The target is a CdiI immunity protein domain-containing protein from Gimesia aquarii.

Target sequence: MSDDHRDDDDGMEESDPFLFGLFEHLFDDDYPLSEEVIQFRKDFTVKQLGDYLAEYKHYDRYVGEEAIHKWIMDKYSWLPHQIKELSWGELDFILRDNEINEAVQFGHDKYKSD

Starting nanobody, numbered sequentially along the chain: QVQLQESGGGLVQPGGSLRLSCAASGLTISNSLLSWYRQAPGKERELVATTYGGDSDTQYADSVKGRFTISRDNAKNTVSLQMNSLKPEDTAVYYCNLFRLYNSRQEDYWGQGTQVTVSS

Computed backbone of the complex, before any changes:
């Protein structure tokens, strides 16, 4: 990608926030979280992303996790069972995509002032 | 500046009740996972109650089921914990937590805590 261009152009920079993945905060160094809490946060993150994605893409029949699966099927032509077998790390990797980032930003902007 | 401010803690006898409240400023709670955690001396911080929204999206630690109720008021931007039938084992600092997806990252905010002491 790029060198550090703090004073200059981009060829670009240090880590882009999108490179850290959507599940970055599941492991809090200052306040260790139990596996139950980590799983609950993963489930919530998937649901929230999927709801944002569904609205952003105008999915009529898919919300939450199903919207994420729909997006993956449309983009990569995978079957539902292949998607269900993804690990969290694999899912995080697949979701590193500009369209996902746009959907998250869309959801944030929608709820920013509410 | 995002801030979470807890209130409602105090000293209470076993069997008594308290209501904790957490006011959020700097963001709206409507799209957030809201939780109460507690930490007793010498123990790890543990989840007490958490909610996405309404009652159907709410979970409780086994030790507080039937005694504690988490609720949210989006209009007042607050989350509350009603604690009934309190036991000495409920003594802890209680923390409000807000977690959400923002700017392609997760955000995790904590209050400073409020002390609950259950003692005869």
């Amino acid at each position: 990608m790029s060198d550090d261009h703090r004073d200059d152009d981009d060829g670009m920079e240090e880590s882009d926030p999108f490179l850290f993945g959507l599940f970055e905060h599941l492991f809090d160094d200052d306040y260790p979280l139990s596996e139950e809490v980590i799983q609950f946060r993963k489930d919530f993150t998937v649901k929230q992303l999927g709801d944002y994605l569904a609205e952003y893409k105008h999915y009529d029949r898919y919300v939450g996790e199903e919207a994420i699966h729909k997006w993956i099927m449309d983009k990569y032509s995978w079957l539902p069972h292949q998607i269900k077998e993804l690990s969290w790390g694999e899912l995080d990797f697949i979701l590193r995509d500009n369209e996902i980032n746009e959907a998250v930003q869309f959801g944030h902007d929608k709820y920013k002032s509410d | 500046q995002v801030q979470l401010q807890e209130s409602g803690g105090g000293l209470v006898q076993p069997g008594g009740s308290l209501r904790l409240s957490c006011a959020a400023s700097g963001l709206t709670i409507s799209n957030s996972l809201l939780s109460w955690y507690r930490q007793a001396p010498g123990k790890e911080r543990e989840l007490v109650a958490t909610t996405y929204g309404g009652d159907s999206d709410t979970q409780y630690a086994d030790s507080v089921k039937g005694r504690f109720t988490i609720s949210r008021d989006n209009a007042k931007n607050t989350v509350s914990l009603q604690m009934n039938s309190l036991k000495p084992e409920d003594t802890a600092v209680y923390y409000c937590n807000l977690f959400r997806l923002y700017n392609s990252r997760q955000e995790d905010y904590w209050g400073q805590g409020t002390q609950v002491t259950v003692s005869s």

All structures and outcomes here are computed predictions, with no laboratory measurement behind them.

## Variant 1: S30R, Q106L

The binder's S30, in CDR1, grazes target D114. Q106, in CDR3, rests against target L22, F23 and T45, hydrogen bonding to T45 and the L22 backbone. Predicted affinity class for the pair: improved.

R30 lies against target Y111, while L106 gives up the hydrogen bonds and adds target L26. Leucine probably suits this greasy patch better than an amide, though either swap could drive the gain. This variant becomes the baseline.

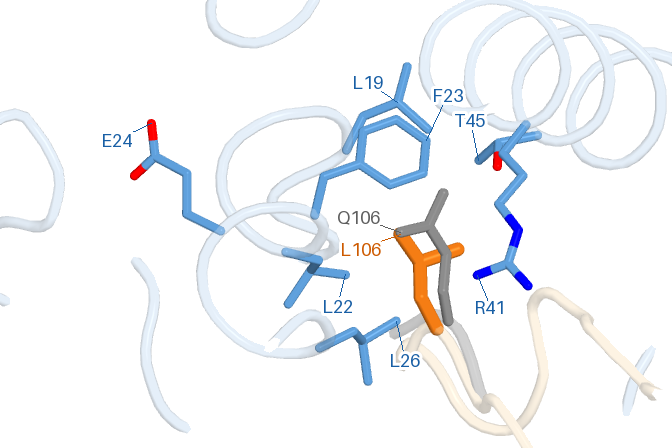
Q106L beside target L22, F23, L26 and T45, with the old side chain gray, the new one orange and target residues blue. In every panel, a dashed line is a polar contact in that particular model; some don't hold up in repeat predictions, and the text doesn't count them.

## Variant 2: F99M, R105W, L106A

In CDR3, F99 touches target F23, R41 and F44, R105 skims L22, and L106 fills the patch around L22 and L26. Making these swaps within the binding region is predicted to disfavor binding.

M99 trades target F23 for H25, W105 makes only glancing contact, and A106 touches just H25. Lost hydrophobic packing is a likely cause, and the baseline stays.

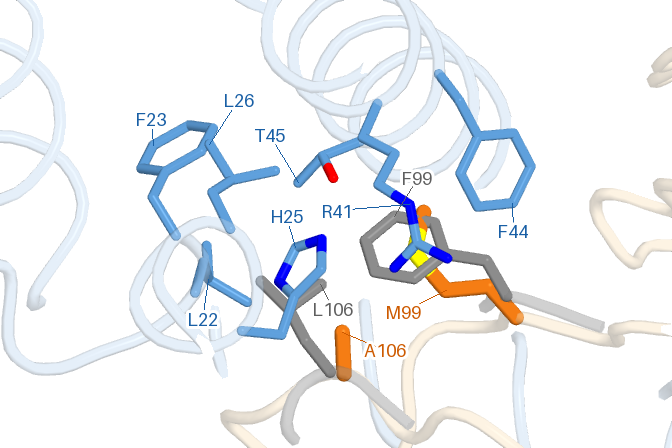
F99M and L106A near target L22, F23, H25, L26 and F44.

## Variant 3: L33Y, Q59M, F99I

The binder's L33 (CDR1) sits against target F40 and F44, Q59 (CDR2) against F40, and F99 against F23, R41 and F44. When you put these swaps into the binder, predicted affinity falls sharply.

No reliable pose emerges, so contacts cannot explain the result. A bulky tyrosine and a branched isoleucine may fit poorly around target F44. None of the swaps is kept.

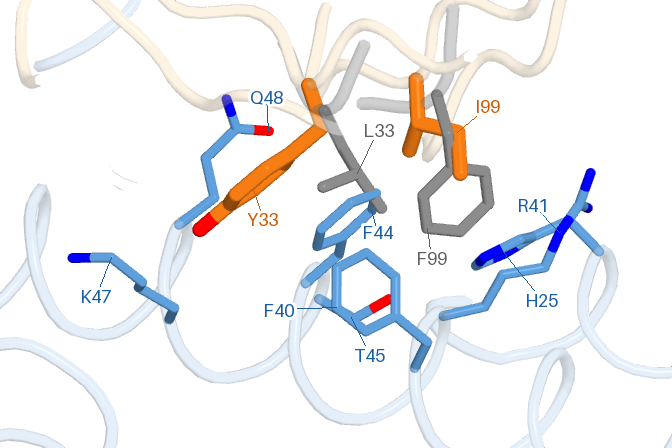
F99I and L33Y near target F40, R41 and F44.

## Variant 4: Q59Y, Y102A, S104Y

Q59 touches target F40. In CDR3, Y102 stacks against and hydrogen bonds to target H108, while S104 brushes L22 and V104. With these changes, the binder's modelled hold on the target is tighter.

Y104 lies against target N101, and the binder's N103 gains a hydrogen bond to Q105. A102 still touches target H108, and Y59 has no lasting contact. The added surface at 104 plausibly outweighs the losses, although it is not tested alone. This is the new baseline.

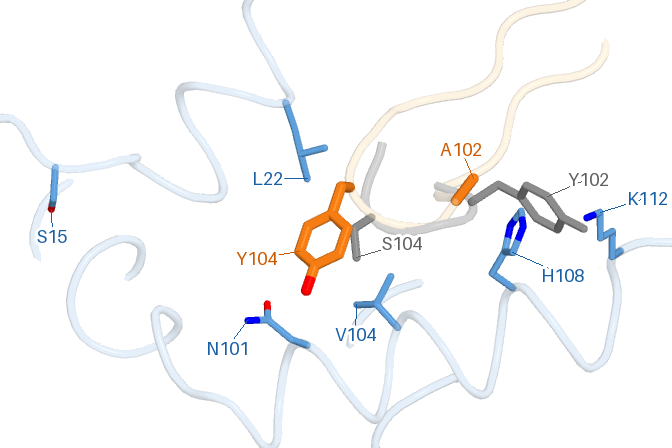
S104Y and Y102A near target N101, V104 and H108.

## Variant 5: T50W, A102Y, R105K

T50, in CDR2, touches target F40, A102 touches H108, and R105 grazes L22. It would seem that these swaps leave predicted affinity lower.

W50 stays on target F40, Y102 recovers its hydrogen bond to H108, and K105 skims F18. The binder's Y104 also reaches target F18 and V104. These contacts look helpful and do not explain the decline. The baseline is unchanged.

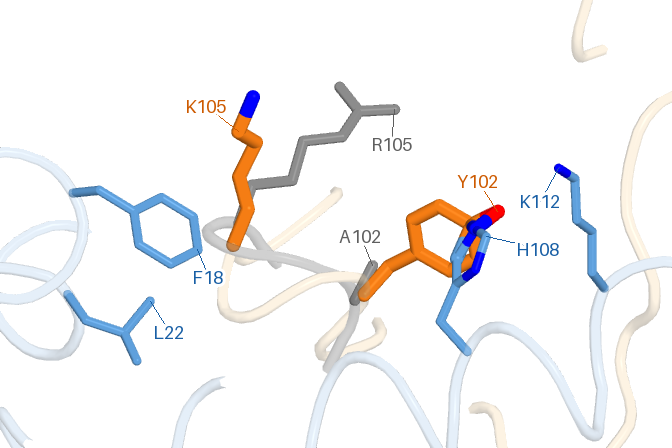
A102Y and R105K near target F18, L22 and H108.

## Variant 6: Y59W, L101F, D108Y

Y59 has no steady partner. In CDR3, L101 nestles among target L22, Q48, L49, Y52 and V104, and D108 forms a salt bridge with target R41. Predicted affinity class for this trio: compromised.

The pose moves. W59 meets target E36 and F40, F101 reaches F18, and Y108 lies against the acidic D28, D29 and D30. The binder's N31 loses target Q48 and Y111. Removing the salt bridge may have loosened an anchor, and the variant is dropped.

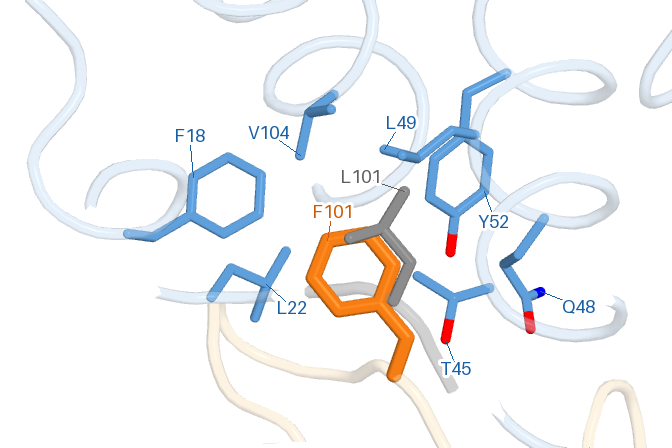
L101F among target F18, L22, Q48, L49, Y52 and V104.

## Variant 7: T50W, L101F, A102Y

T50 touches target F40, L101 occupies the pocket lined by target L49 and Y52, and A102 touches H108. Together, these swaps are predicted to favor binding.

F101 adds target F18 and T45 while keeping its backbone hydrogen bonds to Q48 and Y52. Y102 bonds to the target's H108 backbone and touches Y111, and W50 stays on F40. The binder's Y104 gains a hydrogen bond to the N101 backbone.

Each swap has already appeared in a losing variant, so context matters. The phenyl ring probably fills the pocket more fully, this time with the binder's D108 and R105 intact. All three swaps enter the baseline.

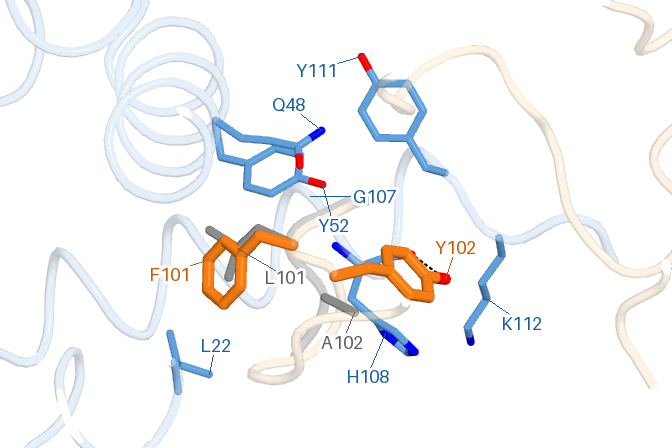
L101F and A102Y near target L22, Q48, Y52, H108 and Y111.

## Variant 8: D57T, F99Y, R100L

D57 (CDR2) grazes target K47, F99 contacts L26, R41 and F44, and R100 (CDR3) skims F44, Q48 and Y111. Put these swaps into the binder and predicted affinity drops steeply.

T57 has no steady contact, L100 touches only lightly, and Y99 loses target L26. The binder's F101 loses target F18 and its backbone bond to Y52. A hydroxyl at 99 or the missing arginine may unsettle the loop. The baseline stands.

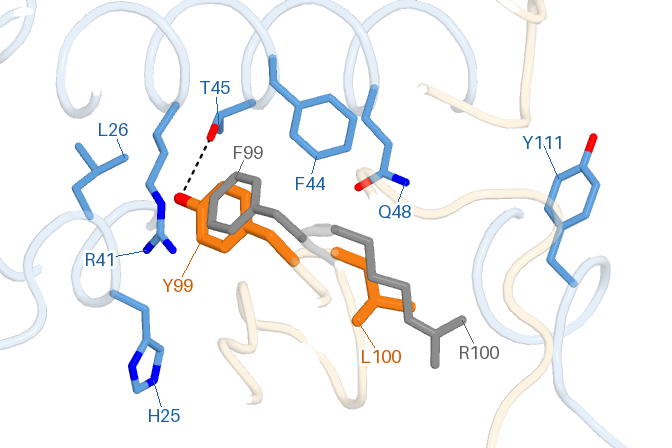
F99Y and R100L near target L26, R41, F44 and Q48.

## Variant 9: G26D, R100F, R105G

G26 (CDR1) brushes target S113, R100 brushes F44, Q48 and Y111, and R105 brushes L22. The predicted effect on the binder's hold: much looser.

D26 and G105 find no steady partner, F100 makes only light contact, and the binder's F101 again loses target F18 and its bond to Y52. The arginines may shape CDR3 or complement this acidic target's charge, which a contact map would miss. Nothing carries forward.

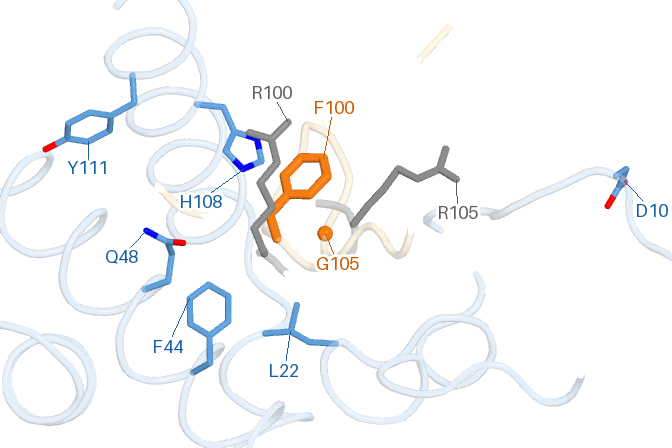
R100F and R105G near target L22, F44, Q48 and H108.

## Variant 10: N31M, Y52D, L106F

N31 (CDR1) hydrogen bonds to target Q48 and Y52 and touches Y111. The binder's own Y52 (CDR2) rests on target F44 and K47 and bonds to D51. L106 contacts target L22, L26 and T45. These swaps appear to leave predicted affinity far lower.

M31 loses the bond to target Y52, D52 forms a salt bridge with K47, and F106 adds F23. The pose shifts, pulling binder L33 off target F40 and F101 off F18. The new contacts apparently cannot repay that disruption, and the baseline remains.

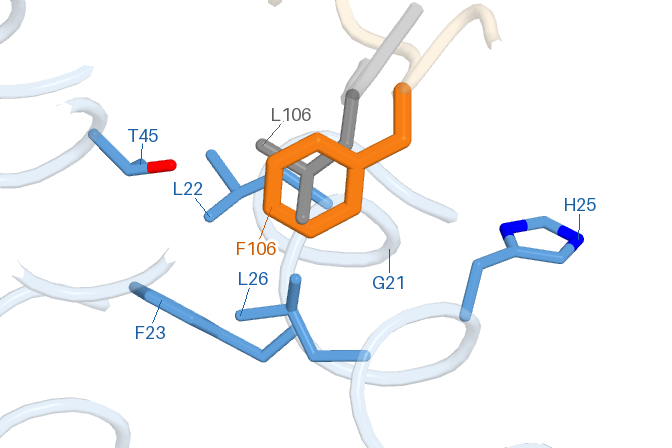
L106F beside target L22, F23, L26 and T45.

## Variant 11: Y102F, Y104G

Y102 lies against target H108 and Y111 and bonds to the H108 backbone. Y104 bonds to target N101 and rests on N101 and V104. Predicted affinity class for the pair: severely compromised.

F102 touches target H108 and K112 but has no hydroxyl to bond with, and G104 makes only faint contact. The tyrosines' combination of ring and hydrogen bond probably matters, though their shares cannot be separated. Both stay in the baseline.

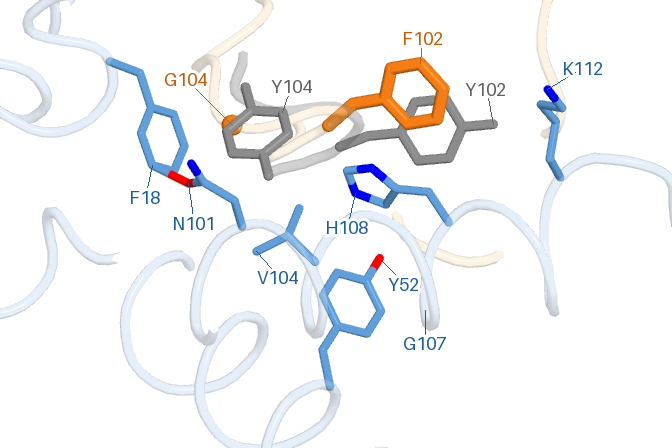
Y104G and Y102F near target N101, V104, H108 and K112.

## Variant 12: Y102N, R105Y

Y102 covers target H108 and Y111, and R105 grazes L22. These swaps in the binding region are predicted to strongly disfavor binding.

N102 hydrogen bonds to target H108 but loses the ring's packing, and Y105 has no steady partner. Since alanine at 102 appeared in an improved variant, losing R105 may account for much of the drop. Neither swap is kept.

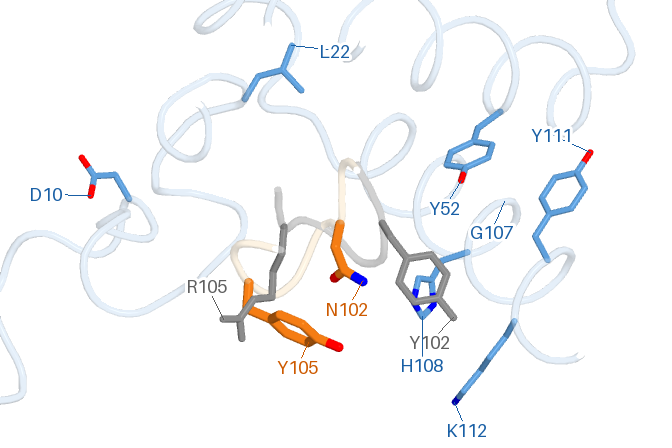
Y102N and R105Y near target L22, H108 and Y111.

## Variant 13: W50T, Y104N

W50 sits on target F40, and Y104 engages N101 and V104. When you put this pair into the binder, predicted affinity falls a long way.

T50 still touches target F40, but N104 only brushes its neighbors. Farther off, binder N31 loses its bond to target Y52, and binder Y52 its bond to D51. Asparagine is probably too short to stand in for tyrosine, although the reversion at 50 may contribute. The baseline holds.

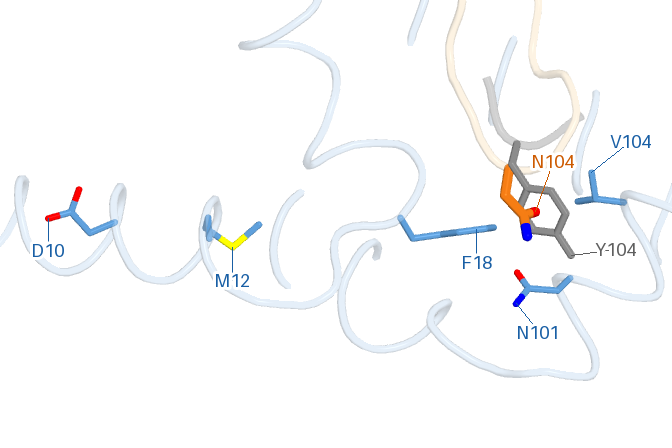
Y104N near target F18, N101 and V104.

## Variant 14: L27F, S32G, L106A

In CDR1, L27 skims target S113 and S32 skims Q48. L106 contacts target L22, L26 and T45. After these changes, the modelled hold is far looser.

F27 and G32 remain marginal. A106 trades its patch for target H25, much as in variant 2, and binder Y102 loses its bond to the H108 backbone. Alanine likely leaves the patch underfilled. The variant is set aside.

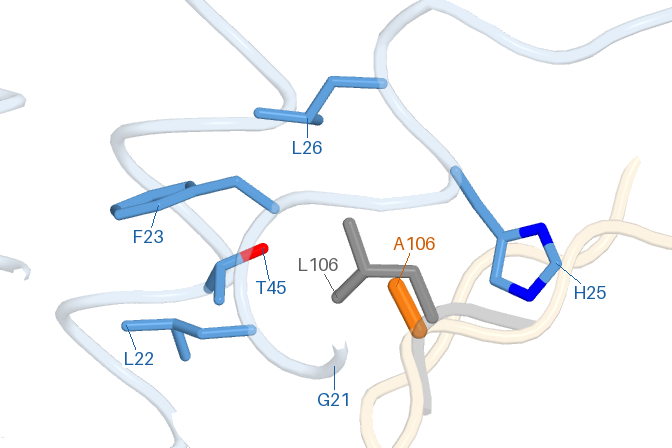
L106A near target L22, H25, L26 and T45.

## Variant 15: L27E, R100N

L27 lightly touches target S113, as R100 does F44, Q48 and Y111. It would seem that this pair leaves predicted affinity much lower.

N100 gains a hydrogen bond to target Q48, and E27 has no steady contact. The pose moves, taking binder T28 off target Y111 and L33 off F40. Both swaps make the binder more negative, which may suit an acidic target poorly. The baseline stays.

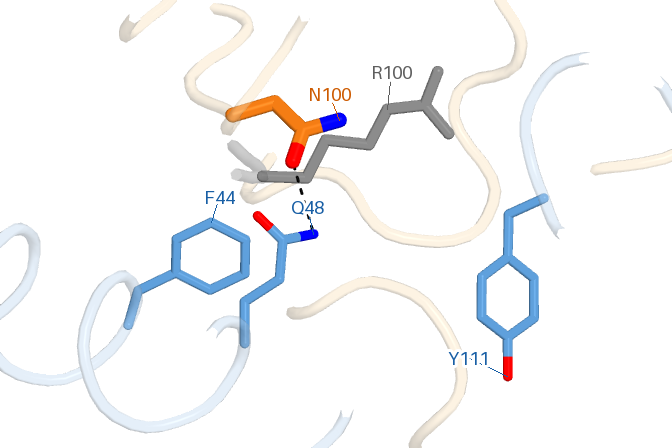
R100N near target F44, Q48 and Y111.

## Variant 16: R30K, F99L, D108M

R30 lies against target Y111, F99 contacts L26, R41 and F44, and D108 pairs with R41. Predicted affinity class for these swaps: greatly compromised.

There is no dependable pose to read contacts from. Methionine cannot form the salt bridge and leucine lacks the ring, so weaker anchoring around target R41 is plausible. The swaps are discarded.

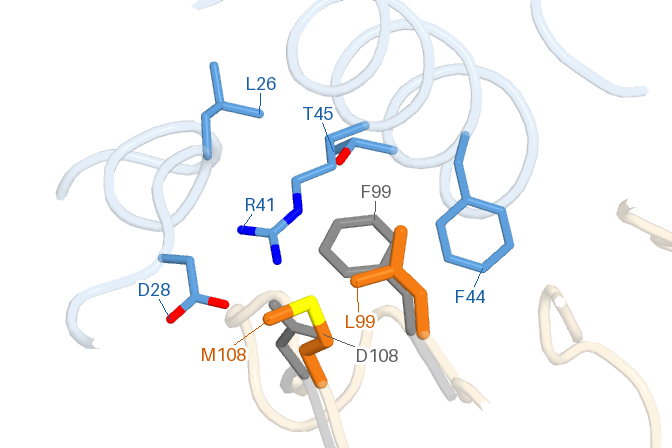
F99L and D108M near target L26, R41 and F44.

## Variant 17: N97K, Y104N, L106K

N97 (CDR3) hydrogen bonds to target R41, Y104 engages N101 and V104, and L106 contacts L22, L26 and T45. This combination is predicted to weigh heavily against binding.

The pose is too uncertain to interpret. Chemistry suggests that K97 would repel target R41, and that K106 would push a charge into a greasy patch. The baseline is retained.

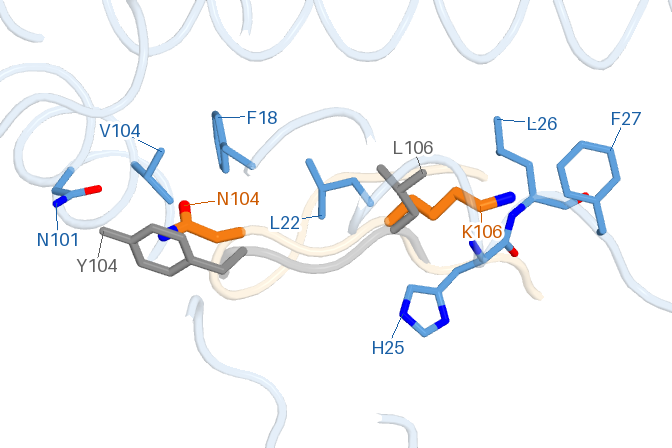
Y104N and L106K, laid onto the baseline's pose, near target L22, L26, N101 and V104.

## Variant 18: L27F, L33R, R105L

L27 grazes target S113, the binder's L33 rests on F40 and F44, and R105 grazes L22. With these swaps in the binder, predicted affinity falls sharply.

No trustworthy pose forms, leaving the cause open. A charged R33 may sit badly against the target's phenylalanines, and R105 is lost as well. The baseline is unchanged.

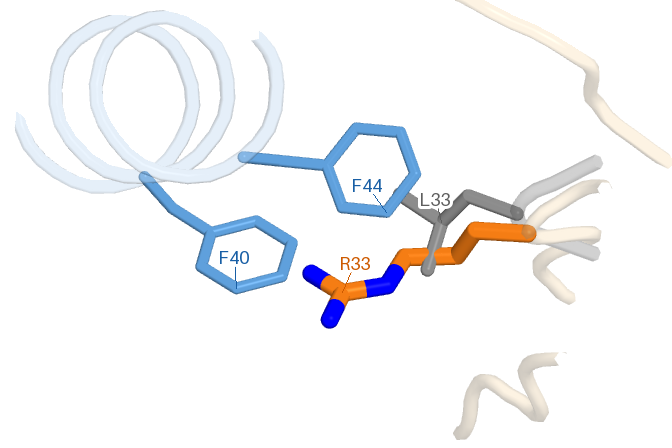
L33R, laid onto the baseline's pose, beside target F40 and F44.

## What the target wants

Variant 7 is the best design overall, with a confidently modelled interface and much stronger predicted binding than the start. It carries S30R, T50W, Q59Y, L101F, S104Y and Q106L, with the original Y102 restored.

Final sequence: QVQLQESGGGLVQPGGSLRLSCAASGLTIRNSLLSWYRQAPGKERELVAWTYGGDSDTYYADSVKGRFTISRDNAKNTVSLQMNSLKPEDTAVYYCNLFRFYNYRLEDYWGQGTQVTVSS

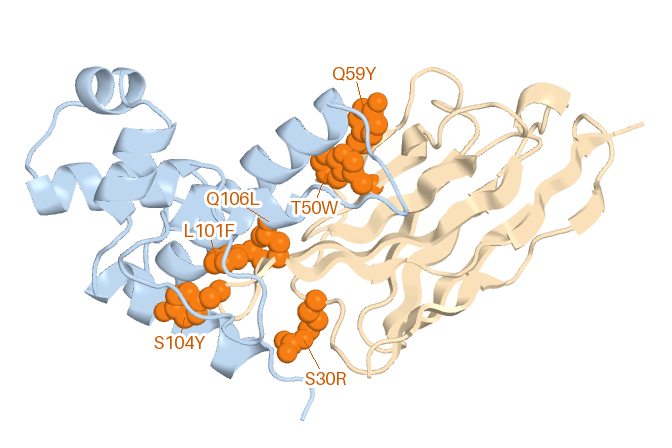
The final complex, with the target pale blue, the binder pale orange and the side chains that differ from the start as orange spheres.

Because the swaps came in groups, each positional preference is an inference. The predictions favor a CDR3 that lays hydrophobic side chains on the target's helices: phenylalanine at 101 in the pocket of F18, L22, L49, Y52 and V104, phenylalanine at 99 against L26, R41 and F44, and leucine at 106 on L22, L26 and T45. Tyrosines at 102 and 104 add both packing and hydrogen bonds, at target H108 and N101 respectively.

Around that core, the predictions favor binder L33, W50 and Y52 covering the target's F40 and F44 face, and R30 against target Y111. They also favor keeping the polar anchors: binder N97 and D108 on target R41, and binder N31 on target Q48 and Y52.

They argue against shrinking positions 104 or 106, placing charges against the hydrophobic patches, and giving up F99 or the D108 salt bridge. They also discourage replacing R100 or R105: both hardly touch the target, yet every variant that changes either is predicted to bind more weakly.